A binder for this site on AriR, a two-component-system connector protein from Enterobacteriaceae, had to satisfy two kinds of chemistry at once. The helices carried hydrophobic side chains among charged ones, and the adjoining tail ended in an aspartate and a phenylalanine. The problem was to cover the greasy surface without burying charges unpaired.

The target sequence was: MQTQPIIASLSDKTLENFFSRSGEAMAEEAKLLGDVAQEMLAVGMPLTNKNLIICLIKSLDCAEGVVQADIIRKTLEIVVSHTSDDF

The starting binder, a nanobody, was: QVQLQESGGGLVQAGGSLRLSCAASGNISNILNMGWYRQAPGKEREFVAGIFLSGNTKYADSVKGRFTISRDNAKNTVYLQMNSLKPEDTAVYYCAVKRVDEDSPDGLEDYWGQGTQVTVSS

Here is the predicted structure of the unmutated complex.
């Protein structure tokens, strides 16, 4: 799997570890998260799990079609799971 | 705020079945996952089953194969079908919802129901 370099700059290293272990299975989700993180950097927003969740929710509201929405939902699930220990 | 209404608990013989329901109301936009926890007397609350926004499910090892979680998105209601019940399943079952909350430190807020008693007799 190609890991987006900006994912390594996130304050939460568990996300980087997850995507490193996931291989190609989560390639679209890793790309989306990287793209969101780069946009956050461009506007000076801190790269935190909180901000990633907020931005992903906004992206889901604007999703074009079922396939894009599914990728965003799965990406959001991954970030939330690494923000909370249980569920 | 989110209000959670649980139902379906009760007394059942070992080997029997129960179906729990949890309806979410109030500010239900941006609910990210819904699930069930349980707490037996003198024990810590433990995760039972959950369902993500994606539709993926997760189960505690102790209930896999016996319990099934499902969701009705139109009603914002989650169900827990409990089959092959054992005395060890006796507990108060709590519905839980995780919602986006921009004011919280991690962007998330947990909401809990009042709990419903499940008692499995020998």
């Amino acid at each position: 799997m190609q890991t987006q370099p900006i994912i390594a700059s996130l304050s939460d290293k568990t996300l980087e570890n997850f995507f490193s272990r996931s291989g190609e299975a989560m390639a679209e989700e890793a790309k989306l998260l990287g793209d969101v993180a780069q946009e956050m950097l461009a506007v000076g927003m801190p790269l935190t799990n909180k901000n990633l969740i907020i931005c992903l929710i906004k992206s889901l509201d604007c999703a074009e079609g079922v396939v894009q929405a599914d990728i965003i939902r799965k990406t959001l699930e991954i970030v939330v799971s690494h923000t909370s220990d249980d569920f | 705020q989110v209000q959670l209404q649980e139902s379906g608990g009760g007394l059942v013989q070992a080997g029997g079945s129960l179906r729990l329901s949890c309806a979410a109301s109030g500010n239900i936009s941006n609910i990210l996952n819904m699930g069930w926890y349980r707490q037996a007397p003198g024990k810590e609350r433990e995760f039972v089953a959950g369902i993500f926004l994606s539709g993926n499910t997760k189960y505690a090892d102790s209930v896999k194969g016996r319990f099934t979680i499902s969701r009705d998105n139109a009603k914002n209601t989650v169900y827990l079908q409990m089959n092959s019940l054992k005395p060890e399943d006796t507990a108060v079952y709590y519905c839980a919802v995780k919602r986006v909350d921009e004011d919280s430190p991690d962007g998330l807020e947990d909401y809990w129901g009042q709990g419903t008693q499940v008692t499995v007799s020998s």

Numbering ran sequentially along each chain, not by an antibody scheme. All structures and binding effects here were model predictions, and experiments might show otherwise.

The first trial put histidine in place of Lys58 and tyrosine in place of Lys98. Lys58, in the binder's CDR2 loop, had grazed target Asp86, while Lys98 in CDR3 had hydrogen-bonded to target Ser84. With these mutations, the binder was predicted to grip far worse than the starting design, which remained the running best. No reliable binding geometry emerged. Removing positive charge near the acidic tail may have contributed.

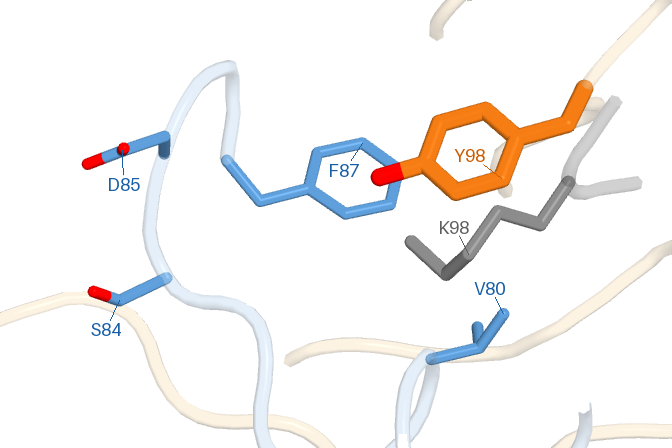
Tyrosine (orange) in place of Lys98 (gray), with target Val80, Ser84, Asp85 and Phe87 in blue. These views use one predicted model apiece and draw its polar contacts as dashes; the description keeps to bonds found in a majority of the models.

The second trial put isoleucine in place of Leu53, a CDR2 residue that had rested against target Arg73. Introducing it was predicted to lower binding sharply, and the binder could not be placed with confidence. Since the two side chains are isomers, shape was the likely cause: isoleucine branches closer to the backbone.

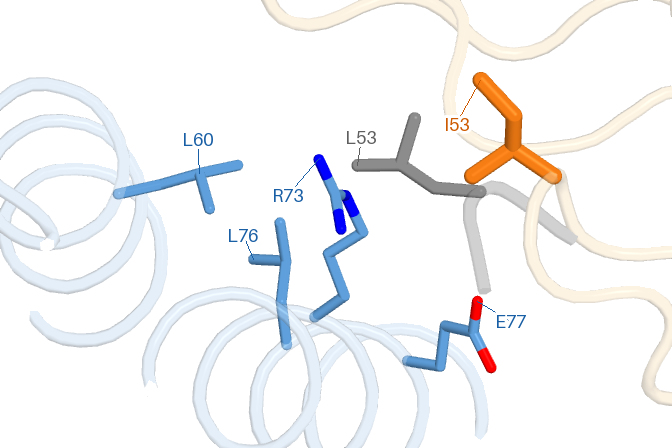
Isoleucine in place of Leu53, with target Leu60, Arg73, Leu76 and Glu77.

Next came phenylalanine in place of Leu53, beside target Arg73, and histidine in place of Gly107, which had brushed target Lys50 from CDR3. The predicted call was greatly reduced binding, with no dependable complex. Either ring might have crowded its surroundings.

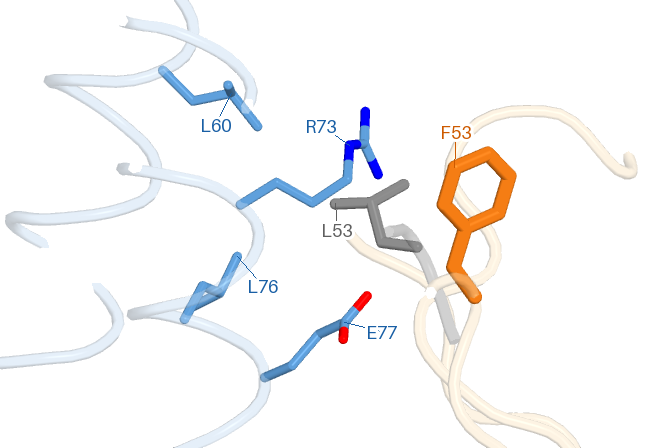
Phenylalanine in place of Leu53, with target Leu60, Arg73 and Leu76.

The fourth trial combined isoleucine in place of Asn33 with glutamate in place of Ser104. Asn33 in CDR1 had lain against target Phe87, and Ser104 in CDR3 had made a backbone hydrogen bond to target Lys50. If both were made, the binder was expected to bind far worse. Its position became uncertain, and neither mutation could be blamed separately.

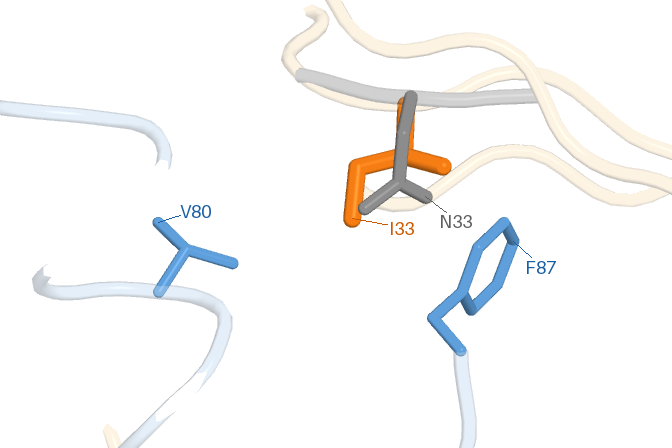
Isoleucine in place of Asn33, with target Val80 and Phe87.

The fifth trial tested tyrosine in place of Leu53, the neighbor of target Arg73. By prediction, this probably impaired binding severely. No trustworthy contacts remained to inspect, but together with isoleucine it suggested that both the size and the branching of leucine mattered.

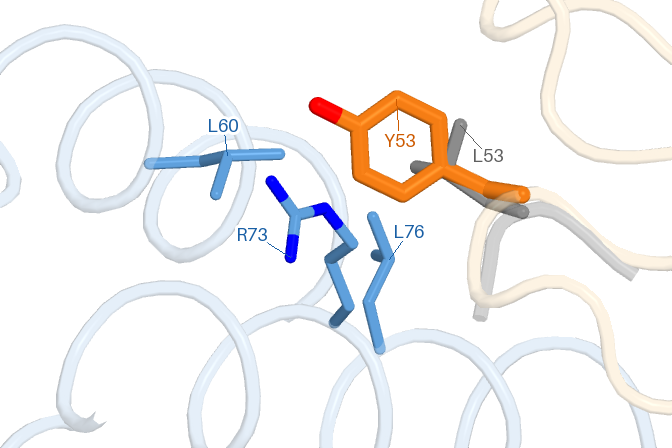
Tyrosine in place of Leu53, overlaid on the earlier pose with target Leu60, Arg73 and Leu76.

The sixth trial put isoleucine in place of Phe52 and leucine in place of Glu102. Phe52 in CDR2 had contacted target Glu77 and Phe87; Glu102 in CDR3 had touched target Ile54 and made a backbone hydrogen bond to Lys50. When introduced, the pair greatly impaired predicted binding and left no convincing pose. Losing either the aromatic ring or an acid near a target lysine could have been responsible.

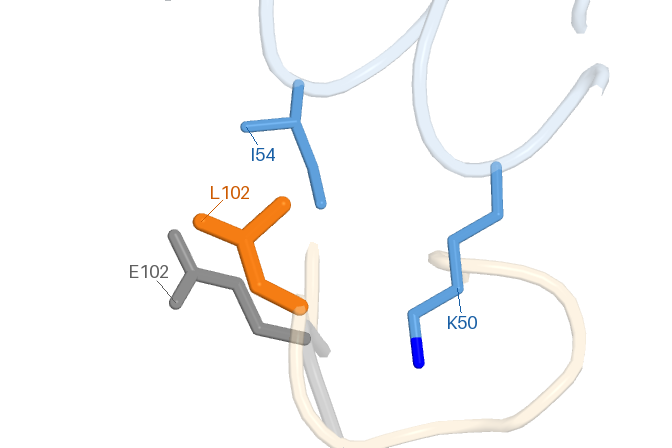
Leucine in place of Glu102, overlaid on the earlier pose with target Lys50 and Ile54.

Serine in place of Asn33, next to target Phe87, was then paired with tyrosine in place of Asn56, which had met target Glu77 from CDR2. With these, the modelled binder gripped far worse and had no clear placement. Serine may have left a gap, or tyrosine may have lacked room.

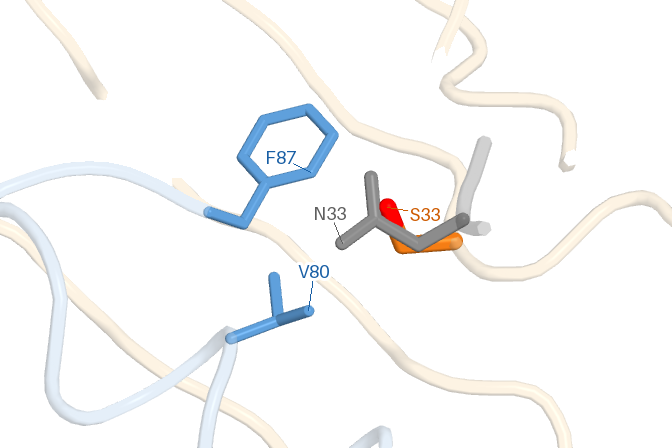
Serine in place of Asn33, with target Val80 and Phe87.

The eighth trial put tryptophan in place of Ser54, a CDR2 residue that had touched target Lys74 and hydrogen-bonded to Glu77. Introducing it lowered computed binding steeply, leaving the geometry unresolved. A small hydroxyl plausibly suited this charged spot better than a bulky indole.

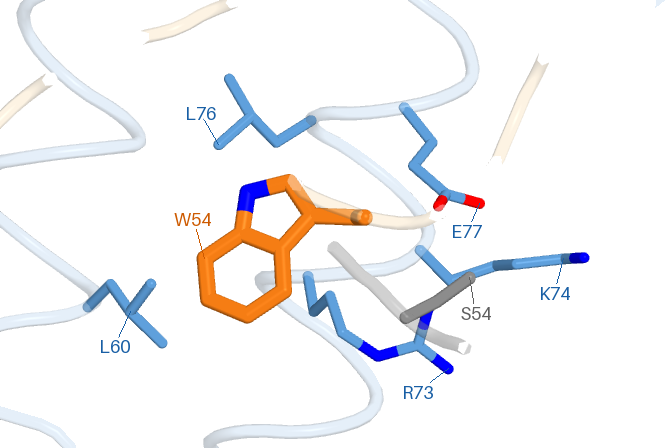
Tryptophan in place of Ser54, with target Arg73, Lys74 and Glu77.

The ninth trial examined aspartate in place of Ser104, which had the backbone hydrogen bond to target Lys50. The predicted call was much weaker binding. Asp104 kept no steady contact with the target, and binder Lys98 lost its bond to target Ser84, although binder Leu32 gained contact with target Ile53 and Val80. An acid near a lysine thus did not guarantee a salt bridge; it may instead have disturbed the loop.

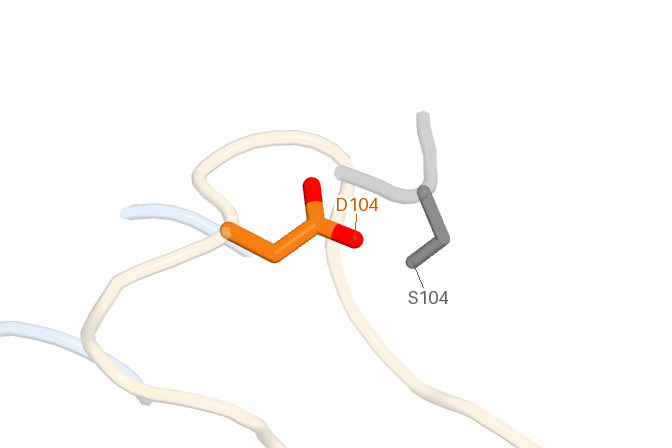
Aspartate in place of Ser104, with the old binder overlaid on the new pose.

The tenth trial combined leucine in place of Asn33, beside target Phe87, with isoleucine in place of Val100, which had leaned on target Ile57 from CDR3. If both were made, binding was expected to be far worse. No credible complex formed, so the contacts could not explain why added hydrophobic bulk fared poorly near hydrophobic partners.

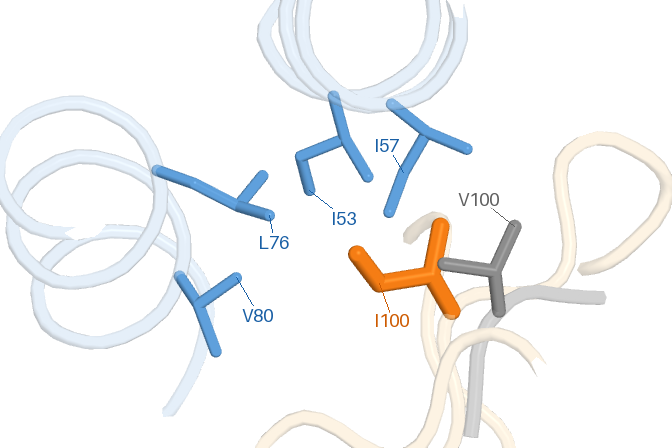
Isoleucine in place of Val100, overlaid on the earlier pose with target Ile53, Ile57, Leu76 and Val80.

The eleventh trial put serine in place of Gly50, a CDR2 residue that had skimmed target Phe87, and glutamate in place of Ser104, the partner of target Lys50. In the model, this probably impaired binding heavily, and no firm pose resulted. Every design with an acid at binder position 104 had fared badly, so the effect of Ser50 itself remained unknown.

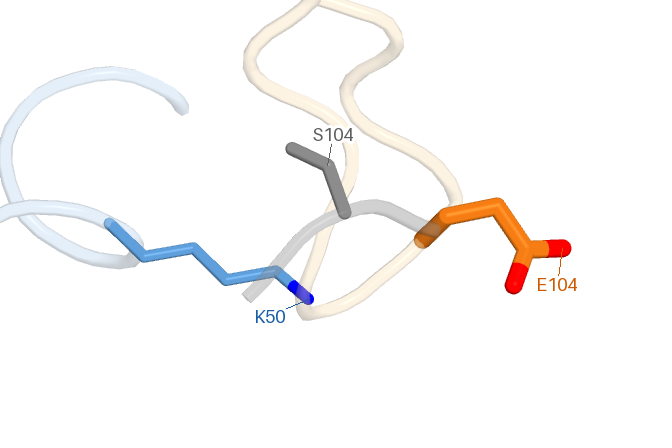
Glutamate in place of Ser104, overlaid on the earlier pose with target Lys50.

The twelfth trial put leucine in place of Asn33 and isoleucine in place of Phe52, both of which had flanked target Phe87. When introduced together, they strongly impaired predicted binding and left the docking uncertain. They may have deformed the recess that held the target's terminal ring.

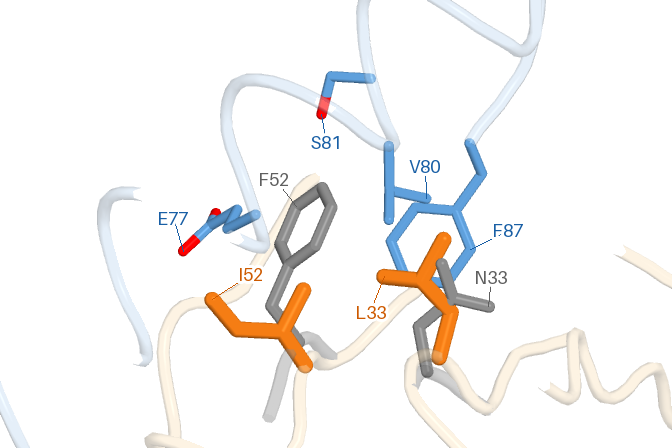
Isoleucine in place of Phe52 and leucine in place of Asn33, overlaid on the earlier pose with target Glu77, Val80 and Phe87.

The thirteenth trial put glycine in place of Glu102, the contact for target Lys50 and Ile54. With glycine, the binder was predicted to grip far worse, without a settled pose. Although the hydrogen bond had involved backbone, the glutamate side chain probably mattered too, through packing or charge.

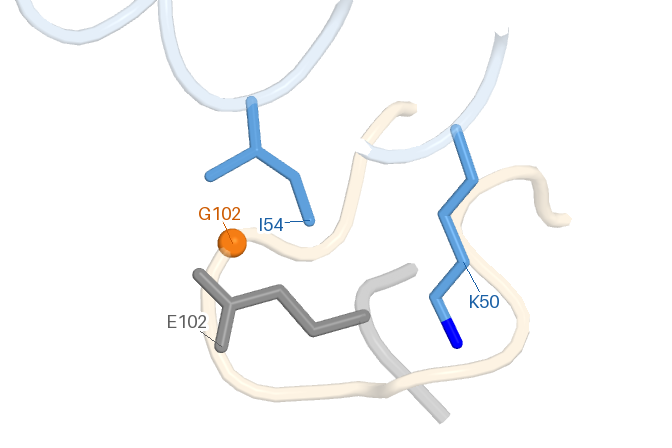
Glycine in place of Glu102, overlaid on the earlier pose with target Lys50 and Ile54.

The fourteenth trial paired tryptophan in place of Leu53, against target Arg73, with tyrosine in place of Asp106, a CDR3 residue at the fringe of target Lys50, Ile53 and Thr83. Introducing both lowered predicted binding drastically, and no reliable arrangement was found. This fitted a poor tolerance for rings at binder position 53, though Tyr106 may have contributed.

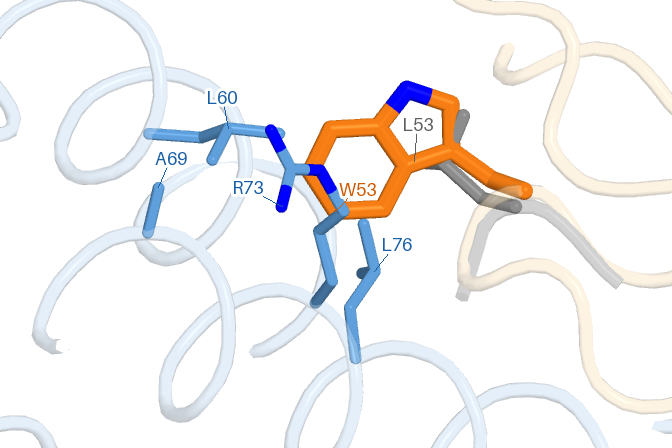
Tryptophan in place of Leu53, overlaid on the earlier pose with target Leu60, Ala69, Arg73 and Leu76.

The fifteenth trial, still on the starting design, put serine in place of Asp106 and phenylalanine in place of Leu108. Asp106 had made only glancing contacts, whereas Leu108 in CDR3 had sat against target Ile53, Val80 and Thr83. The predicted call was enhanced binding, and both mutations entered the running best. Ser106 stayed peripheral. Phe108 lay against target Ile53, Thr83 and Ser84, while binder Leu32 and Lys98 now reached target Val80. The broader ring may have covered this patch better, or removing a charge may have eased the loop into place; the trial did not separate the two.

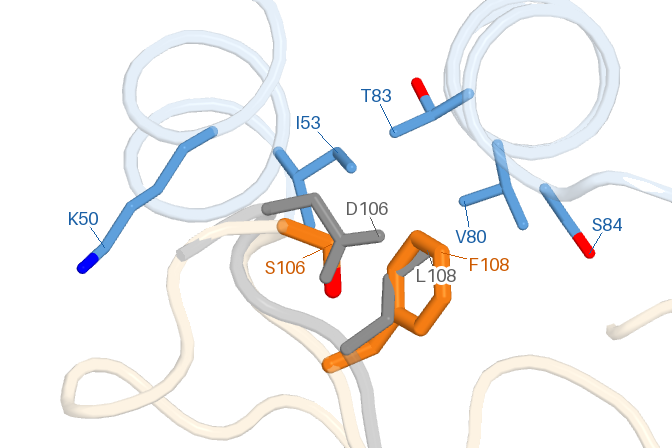
Phenylalanine in place of Leu108 and serine in place of Asp106, with target Lys50, Ile53, Val80, Thr83 and Ser84.

The sixteenth trial added tyrosine in place of Asn33, beside target Phe87. If this mutation was made, the binder was expected to bind far worse than the new running best, so it was dropped. No clear pose survived. Alongside the paired trials at this position, it suggested a need for asparagine's particular size and polarity.

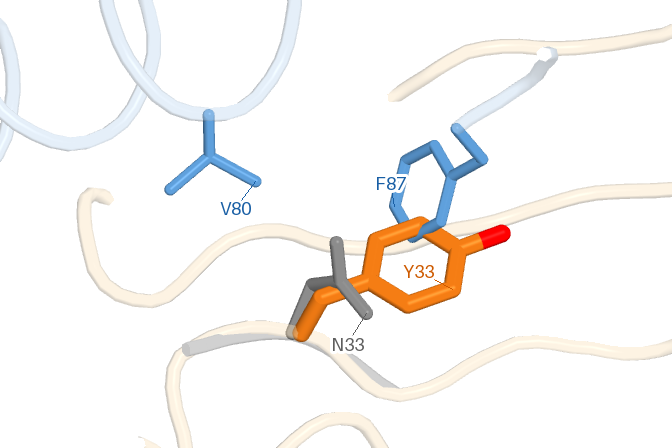
Tyrosine in place of Asn33, overlaid on the earlier pose with target Val80 and Phe87.

The seventeenth trial put threonine in place of Met34, a CDR1 residue only marginally in contact with target Phe87. By prediction, this probably improved binding over the running best, and it was kept. Thr34 remained just as marginal, but binder Lys98 gave up its contact with target Val80 and formed a salt bridge with Asp86. The effect therefore seemed indirect, perhaps a repacking beneath the loops that redirected the lysine.

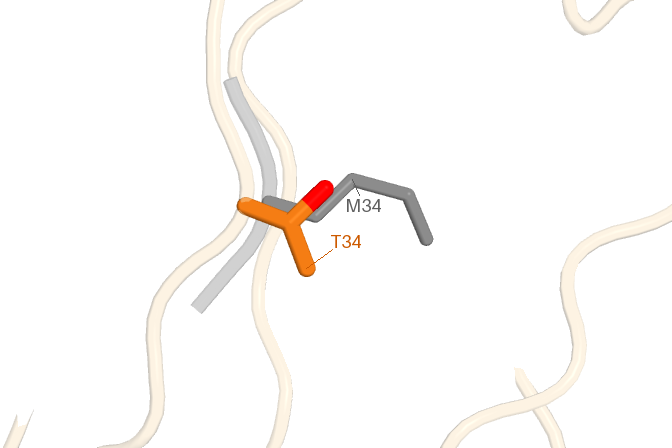
Threonine in place of Met34, with no target residue close enough to be drawn.

The overall best carried Thr34, Ser106 and Phe108. It was predicted to bind far better than the start, with moderate confidence in its modelled interface.

Its sequence was: QVQLQESGGGLVQAGGSLRLSCAASGNISNILNTGWYRQAPGKEREFVAGIFLSGNTKYADSVKGRFTISRDNAKNTVYLQMNSLKPEDTAVYYCAVKRVDEDSPSGFEDYWGQGTQVTVSS

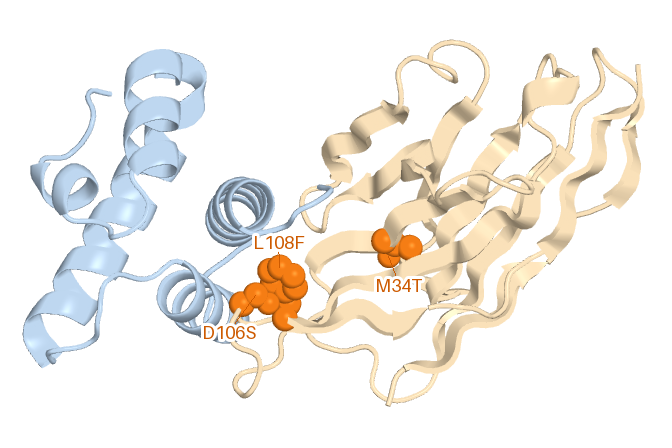
The final complex, with the target pale blue, the binder pale orange and side chains differing from the start as orange spheres.

Taken together, the predictions favored a binder that surrounded target Phe87 with a compact amide and aromatic rings (Asn33, Phe47 and Phe52), and met target Asp86 with a hydrogen bond from Tyr37 and a positive charge from Lys98. Along the helices, the binder's small, polar Ser54 and Asn56 bonded to target Glu77, while its aliphatic Leu32, Leu53 and Val100 covered target Val80, Arg73 and Ile57, respectively. Binder Glu102 and Ser104 held target Lys50 through backbone hydrogen bonds.

The predicted gains came from an aromatic ring at binder position 108 together with serine at 106, and from threonine at 34. The clearest things to avoid, each tested alone, were isoleucine or tyrosine at 53, a large ring at 33 or 54, glycine at 102 and aspartate at 104.